# Editing a nanobody against a TonB-dependent receptor

The target is a TonB-dependent receptor from Alphaproteobacteria, possibly a single domain of it.

Target sequence: MRASSTDPLSQFTVDVVFFSGTEQFATETYQVSATTWYMAEQQALHMSVGSAYDNSRIPDLSRTANVRAA

Starting nanobody, numbered sequentially rather than by an antibody scheme: QVQLVESGGGLVQAGGSLRLSCAASGFTSTNQYMAWFRRAPGKEREFVAAINLNSGNPYYTDSVKGRFTISRDHAKNTVSLQMNSLRPEDTAVYYCARTRLFGSGPDEDYYKYWGQGTRVTVSA

Backbone model:
Amino acid sequence: MRASSTDPLSQFTVDVVFFSGTEQFATETYQVSATTWYMAEQQALHMSVGSAYDNSRIPDLSRTANVRAA
Amino acid sequence: QVQLVESGGGLVQAGGSLRLSCAASGFTSTNQYMAWFRRAPGKEREFVAAINLNSGNPYYTDSVKGRFTISRDHAKNTVSLQMNSLRPEDTAVYYCARTRLFGSGPDEDYYKYWGQGTRVTVSA
């Protein structure tokens, strides 16, 4: 059972924060259409693969996604 | 060594409450979704709830909304599931899970790391 197909799409502003180890070094913001905040964050993480900050030269690269209040 | 360990399961009467805990160790602070899944006898494992460990935002399957609360403890690197108004159909082994980098919410295929499970039995 998924979220009902009748659930409307909402617009989310999602911040993806990039880390090198424990040190935050960048944030990119995405506008995402999704039915839930969780799907919006997953979508933003997928989009962040195309970021200039997704860079193999950065040691211990990681990221998190967080929806802003709408 | 990454590890997830569930605790808090047991036997409880319908209408009662239990609090499950999941202790995580060996993880970096990345890919910060944790979830609870459950497997009832004779059924496939199903999604229950997830939380963004960074924001604290929760997500619940419809059948538990309003009854279950997922939460995190920043200091102890633990996630809890407070289960209230328990029903016999909540009887299952409850598993803690954690995503890798990408995944969709309730799809268990995106959860890379799993605990061993803790049994919850709700008697009528």

All structures and binding effects described here are computed predictions, and none has been measured.

## Trial 1: Asn52 to Val and Asn57 to Trp

Two polar residues in the nanobody's CDR2 become hydrophobic: Asn52 to Val and Asn57 to Trp. The starting design has no reliable placement on the target, so we cannot say what either asparagine touches. The pair ranks worse than the start. Its placement is also uncertain, and we cannot tell which edit is responsible.

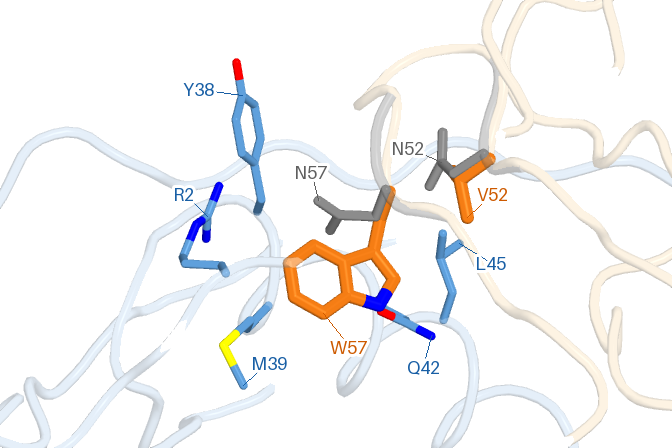
Asn52 to Val and Asn57 to Trp, with old side chains in gray overlaid on the new pose, new ones in orange, and target Arg2, Tyr38, Met39, Gln42 and Leu45 in blue. Throughout, dashed lines are the polar contacts of just the one model drawn; the discussion ignores those that don't recur across predictions.

## Trial 2: Asn57 to Ser

Back on the starting design, Asn57 to Ser shortens a side chain of unknown contacts while keeping it polar. Predicted affinity decreases. There is no dependable pose to inspect, but polarity alone seems insufficient at this position.

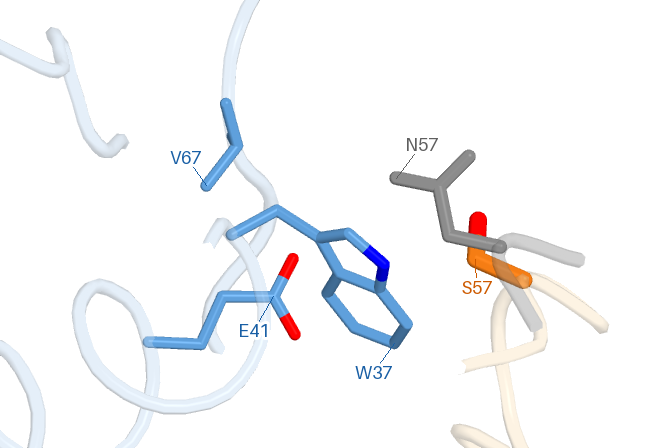
Asn57 to Ser, with target Trp37, Glu41 and Val67.

## Trial 3: Asn57 to Ile and Phe102 to Met

Asn57 to Ile puts a branched hydrocarbon in CDR2, while Phe102 to Met trades a CDR3 ring for a flexible chain. This design is less likely to bind than the start, by the model, and remains unplaced. Every replacement of Asn57 so far accompanies a loss, which hints that its amide is useful, though only serine tests the position alone.

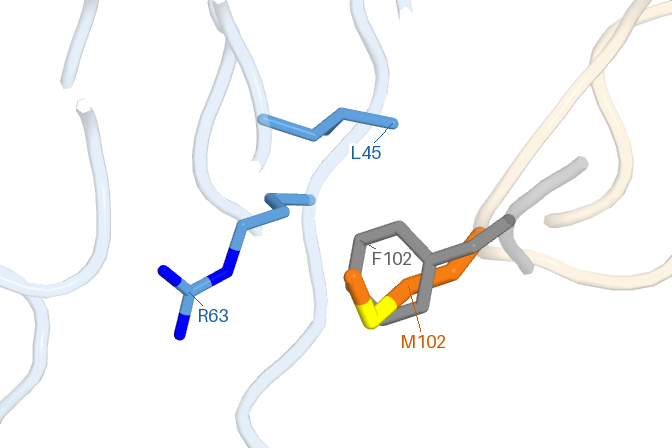
Phe102 to Met, with target Leu45 and Arg63.

## Trial 4: Tyr33 to Gly

In CDR1, Tyr33 to Gly removes an entire aromatic side chain whose partners are undefined. The result ranks worse than the start. No trustworthy contacts emerge, so lost surface and a looser backbone are both only possibilities.

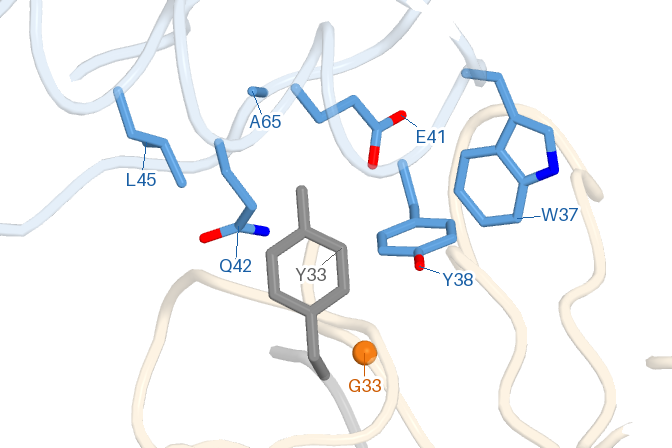
Tyr33 to Gly, with target Trp37, Tyr38, Glu41, Gln42, Leu45 and Ala65.

## Trial 5: Ser55 to Arg

Ser55 to Arg replaces a small CDR2 residue with a long, positively charged one. Relative to the start, predicted affinity decreases. Bulk or charge could be the trouble, but the pose is too doubtful to decide.

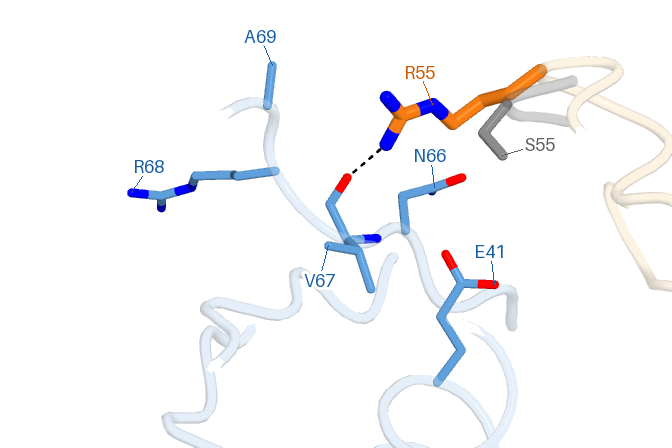
Ser55 to Arg, with target Glu41, Asn66, Val67, Arg68 and Ala69.

## Trial 6: Ser55 to Ile and Leu101 to His

Ser55 to Ile makes CDR2 more hydrophobic, and Leu101 to His makes CDR3 more polar. Together they rank worse than the start. The nanobody still has no settled position, and the two effects cannot be separated.

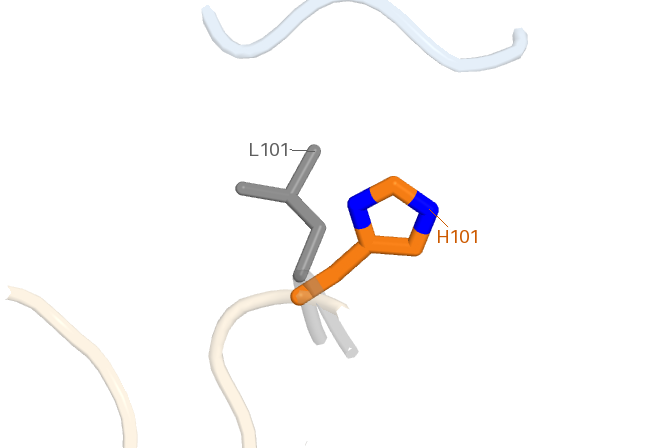
Leu101 to His, with no target residue close enough to draw.

## Trial 7: Tyr33 to Phe and Asn54 to Gly

Tyr33 to Phe keeps the CDR1 ring without its hydroxyl, and Asn54 to Gly strips an amide from CDR2. By the model, binding is less likely than for the start. Either edit could cost a hydrogen bond, although there is no reliable geometry to check that against.

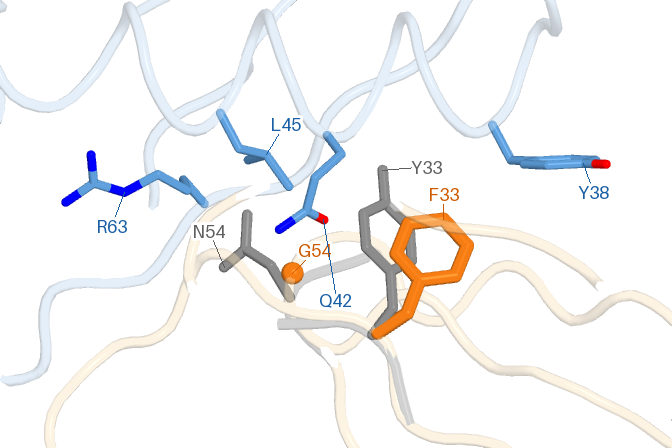
Tyr33 to Phe and Asn54 to Gly, with target Tyr38, Gln42, Leu45 and Arg63.

## Trial 8: Tyr111 to Arg

Near the end of CDR3, Tyr111 to Arg exchanges an aromatic residue with no assignable partner for a charged one. The variant ranks worse than the start. Its uncertain pose offers no explanation.

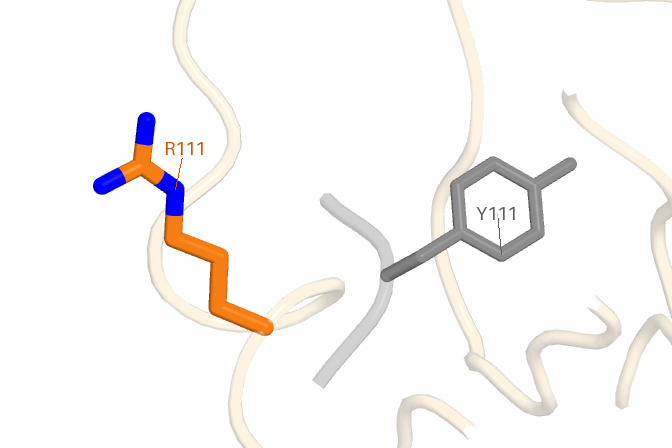
Tyr111 to Arg, with no target residue near enough to show.

## Trial 9: Tyr33 to Met

Tyr33 to Met retains hydrophobic bulk in CDR1 but gives up both ring and hydroxyl. Predicted affinity decreases from the start, again without a credible pose. Taken with glycine and, more tentatively, phenylalanine, this suggests that the position needs something specific to tyrosine.

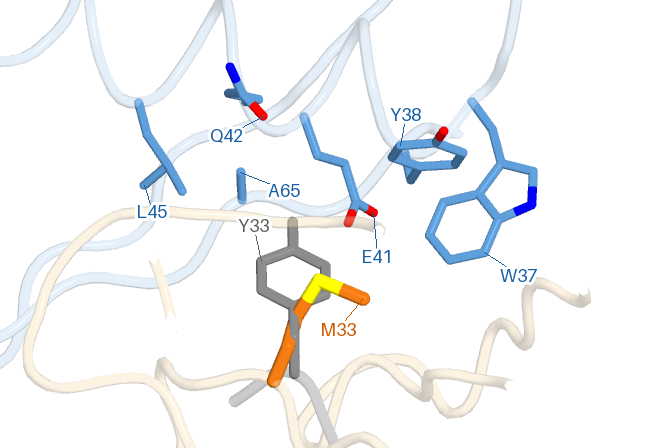
Tyr33 to Met, with target Trp37, Tyr38, Glu41, Gln42, Leu45 and Ala65.

## Trial 10: Ser55 to Gly

Ser55 to Gly removes a short, hydroxyl-bearing side chain from CDR2. The design ranks worse, leaving the start as the best design so far. Contacts remain undefined, but excess bulk cannot explain every loss at this position. Serine may instead help the loop hold its shape.

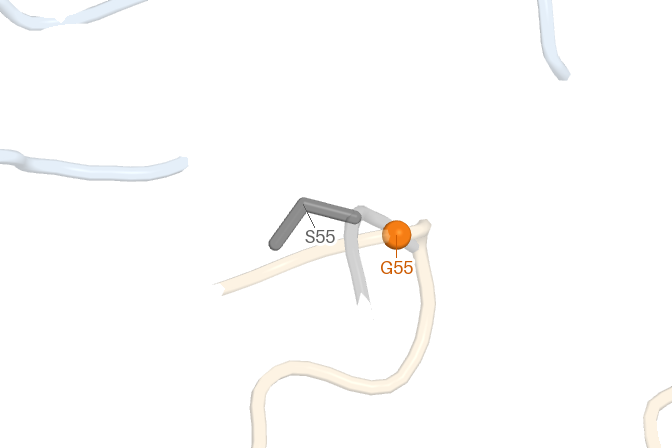
Ser55 to Gly, with no target residue within drawing distance.

## Trial 11: Ser104 to Thr

Ser104 to Thr adds a methyl group to a CDR3 residue whose contacts are unknown. The modelled interface improves greatly, and this becomes the best design so far.

The nanobody now takes a credible pose, with its Thr104 resting against Tyr38 on a target helix. Plausibly the methyl gives that ring more nonpolar surface to meet, while branching near the backbone steadies the loop. Thr104 is carried forward.

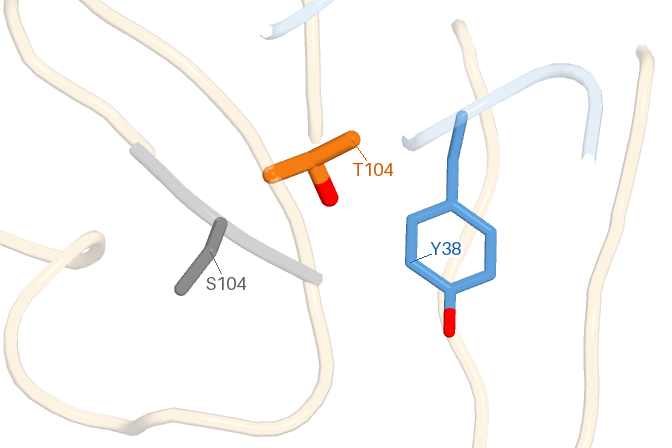
Ser104 to Thr, with target Tyr38 and the old binder overlaid on the new pose.

## Trial 12: Gln32 to Arg and Tyr110 to Ser

This trial combines Gln32 to Arg in CDR1 with Tyr110 to Ser in CDR3. Gln32 lies against Thr64 on a target strand and hydrogen-bonds to the backbone of neighbouring Ala65. Tyr110 both packs against and hydrogen-bonds to Gln42 on the target helix.

Predicted affinity decreases sharply from the Thr104 design, and the pose becomes unreliable again. Arginine may not reproduce the amide's bonding, and serine is probably too short to reach target Gln42. Either change could account for the loss.

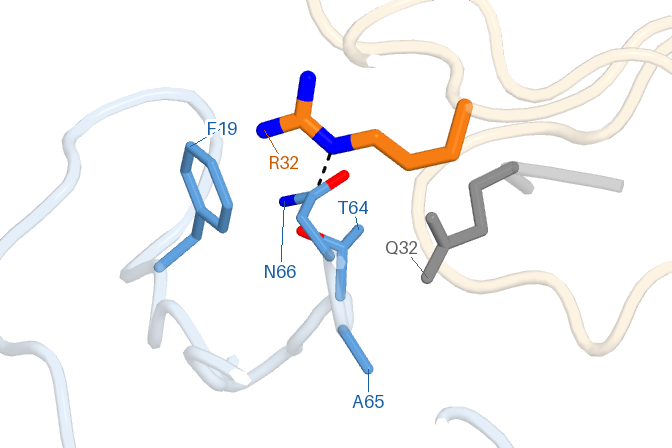
Gln32 to Arg, with target Phe19, Thr64, Ala65 and Asn66.

## Trial 13: Gln32 to Thr

Gln32 to Thr, made alone on the Thr104 design, shortens the side chain that reaches target Thr64 and the Ala65 backbone. The modelled interface deteriorates severely.

Thr32 only grazes target Thr64 and lacks the backbone hydrogen bond. Binder Tyr33 picks up a bond to the Ala65 backbone, evidently without making up the difference. Glutamine's combination of reach and a neutral amide seems to matter, which also fits the arginine result.

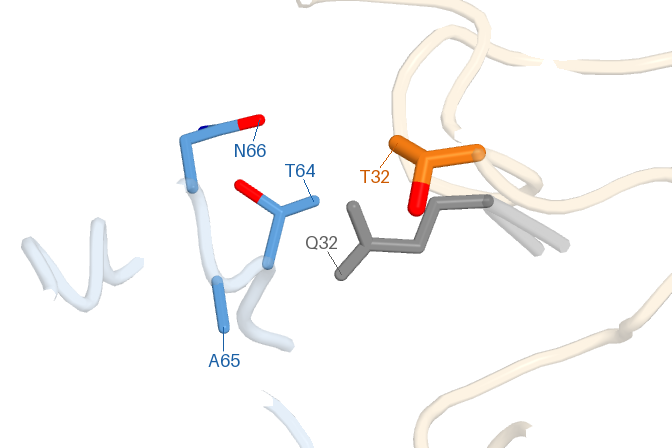
Gln32 to Thr, with target Thr64, Ala65 and Asn66.

## Trial 14: Ser29 to Tyr and Leu101 to Trp

Two aromatics enter, through Ser29 to Tyr in CDR1 and Leu101 to Trp in CDR3. Ser29 just brushes target Thr64, and Leu101 has no persistent target partner. The pair ranks better than the Thr104 design, so both edits join the best design so far.

Tyr29 packs against Phe19 and Thr64 on the target's strands, while Trp101 still makes no consistent contact. Elsewhere, binder Thr30 gains packing with target Arg63, and binder Pro106 with target Arg2. The likeliest reading is that tyrosine covers surface beyond serine's reach, but neither edit is isolated, and Trp101 could act through the shape of CDR3.

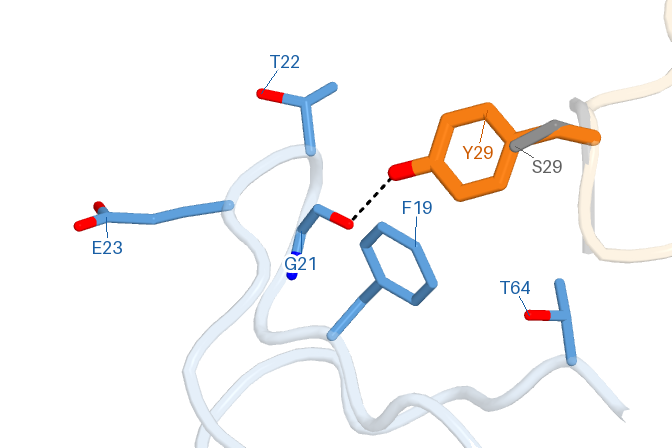
Ser29 to Tyr, with target Phe19, Gly21, Thr22, Glu23 and Thr64.

## Trial 15: Tyr33 to Arg

Tyr33 to Arg puts a positive charge where tyrosine packs against and hydrogen-bonds to Glu41 of the target helix. The variant is far less likely to bind, by the model, than the best design so far.

A salt bridge might seem natural here, yet the nanobody loses its defined pose. Tyrosine probably suits this glutamate because its rigid ring supplies packing while positioning the hydroxyl. None of the replacements tried offers that combination.

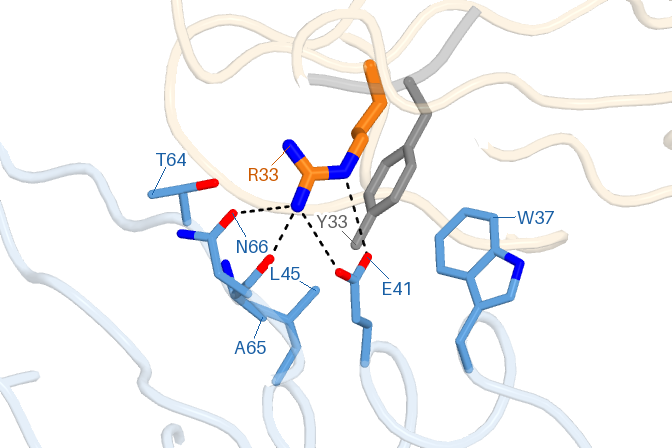
Tyr33 to Arg, with target Trp37, Glu41, Leu45, Thr64, Ala65 and Asn66.

## Trial 16: Tyr29 to Phe

Tyr29 to Phe removes only the hydroxyl from the ring lying against target Phe19 and Thr64. Predicted affinity decreases steeply, and tyrosine stays.

Phe29 keeps target Phe19 but exchanges Thr64 for Thr22. New packing appears between binder Ala50, Tyr59 and Phe102 and target Tyr38, Thr36 and Leu45, respectively. This suggests that the nanobody shifts, and it shows that new contacts need not mean a better design. No hydrogen bond to the target is seen for Tyr29, so the contacts do not fully explain why its hydroxyl matters so much.

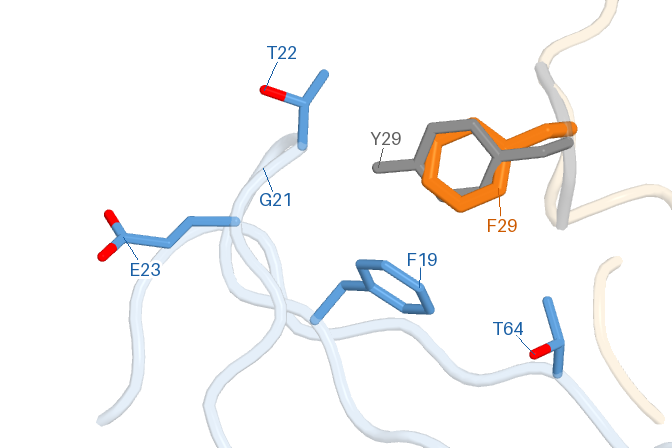
Tyr29 to Phe, with target Phe19, Gly21, Thr22, Glu23 and Thr64.

## The design with Ser29 to Tyr, Leu101 to Trp and Ser104 to Thr

The overall best design comes from trial 14. It ranks far better than the start, although confidence in its predicted interface is only moderate.

Final sequence: QVQLVESGGGLVQAGGSLRLSCAASGFTYTNQYMAWFRRAPGKEREFVAAINLNSGNPYYTDSVKGRFTISRDHAKNTVSLQMNSLRPEDTAVYYCARTRWFGTGPDEDYYKYWGQGTRVTVSA

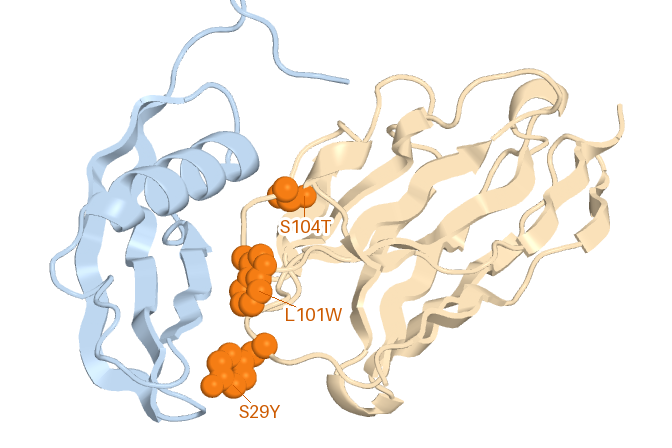
The whole final complex, with the target in pale blue, the binder in pale orange, and the edited side chains Tyr29, Trp101 and Thr104 as orange spheres.

Along the target's strands, the predictions favor a CDR1 with tyrosine at 29, covering target Phe19 and Thr64, and glutamine at 32, hydrogen-bonding to target Asn66 and the Ala65 backbone. Binder Thr30, never varied, packs against target Phe19 and Ser62 through Thr64.

On the helix, they favor binder Tyr33 for target Glu41 and a small branched threonine at 104 for target Tyr38. With weaker evidence from paired edits, they also favor aromatic Tyr110 against target Gln42 and the amide of Asn52, which hydrogen-bonds to target Glu41, Asn66 and the Ala65 backbone. Binder Asn57, best left as asparagine, joins Asn52, Pro58 and Tyr59 around target Trp37. Untested contacts link binder Pro106 to target Arg2 and Tyr38, and framework Tyr60 and Lys65 to target Met1.

The predictions argue against shortening binder Gln32, removing the hydroxyl of Tyr29, or replacing Tyr33, even with a charge that looks complementary. Every tested change at binder Ser55, Asn57 and Tyr111 also ranks worse, though only in designs without a reliable pose. Overall, they favor keeping the amides and tyrosines that hydrogen-bond to this target while adding close packing against its aromatic Phe19 and Tyr38.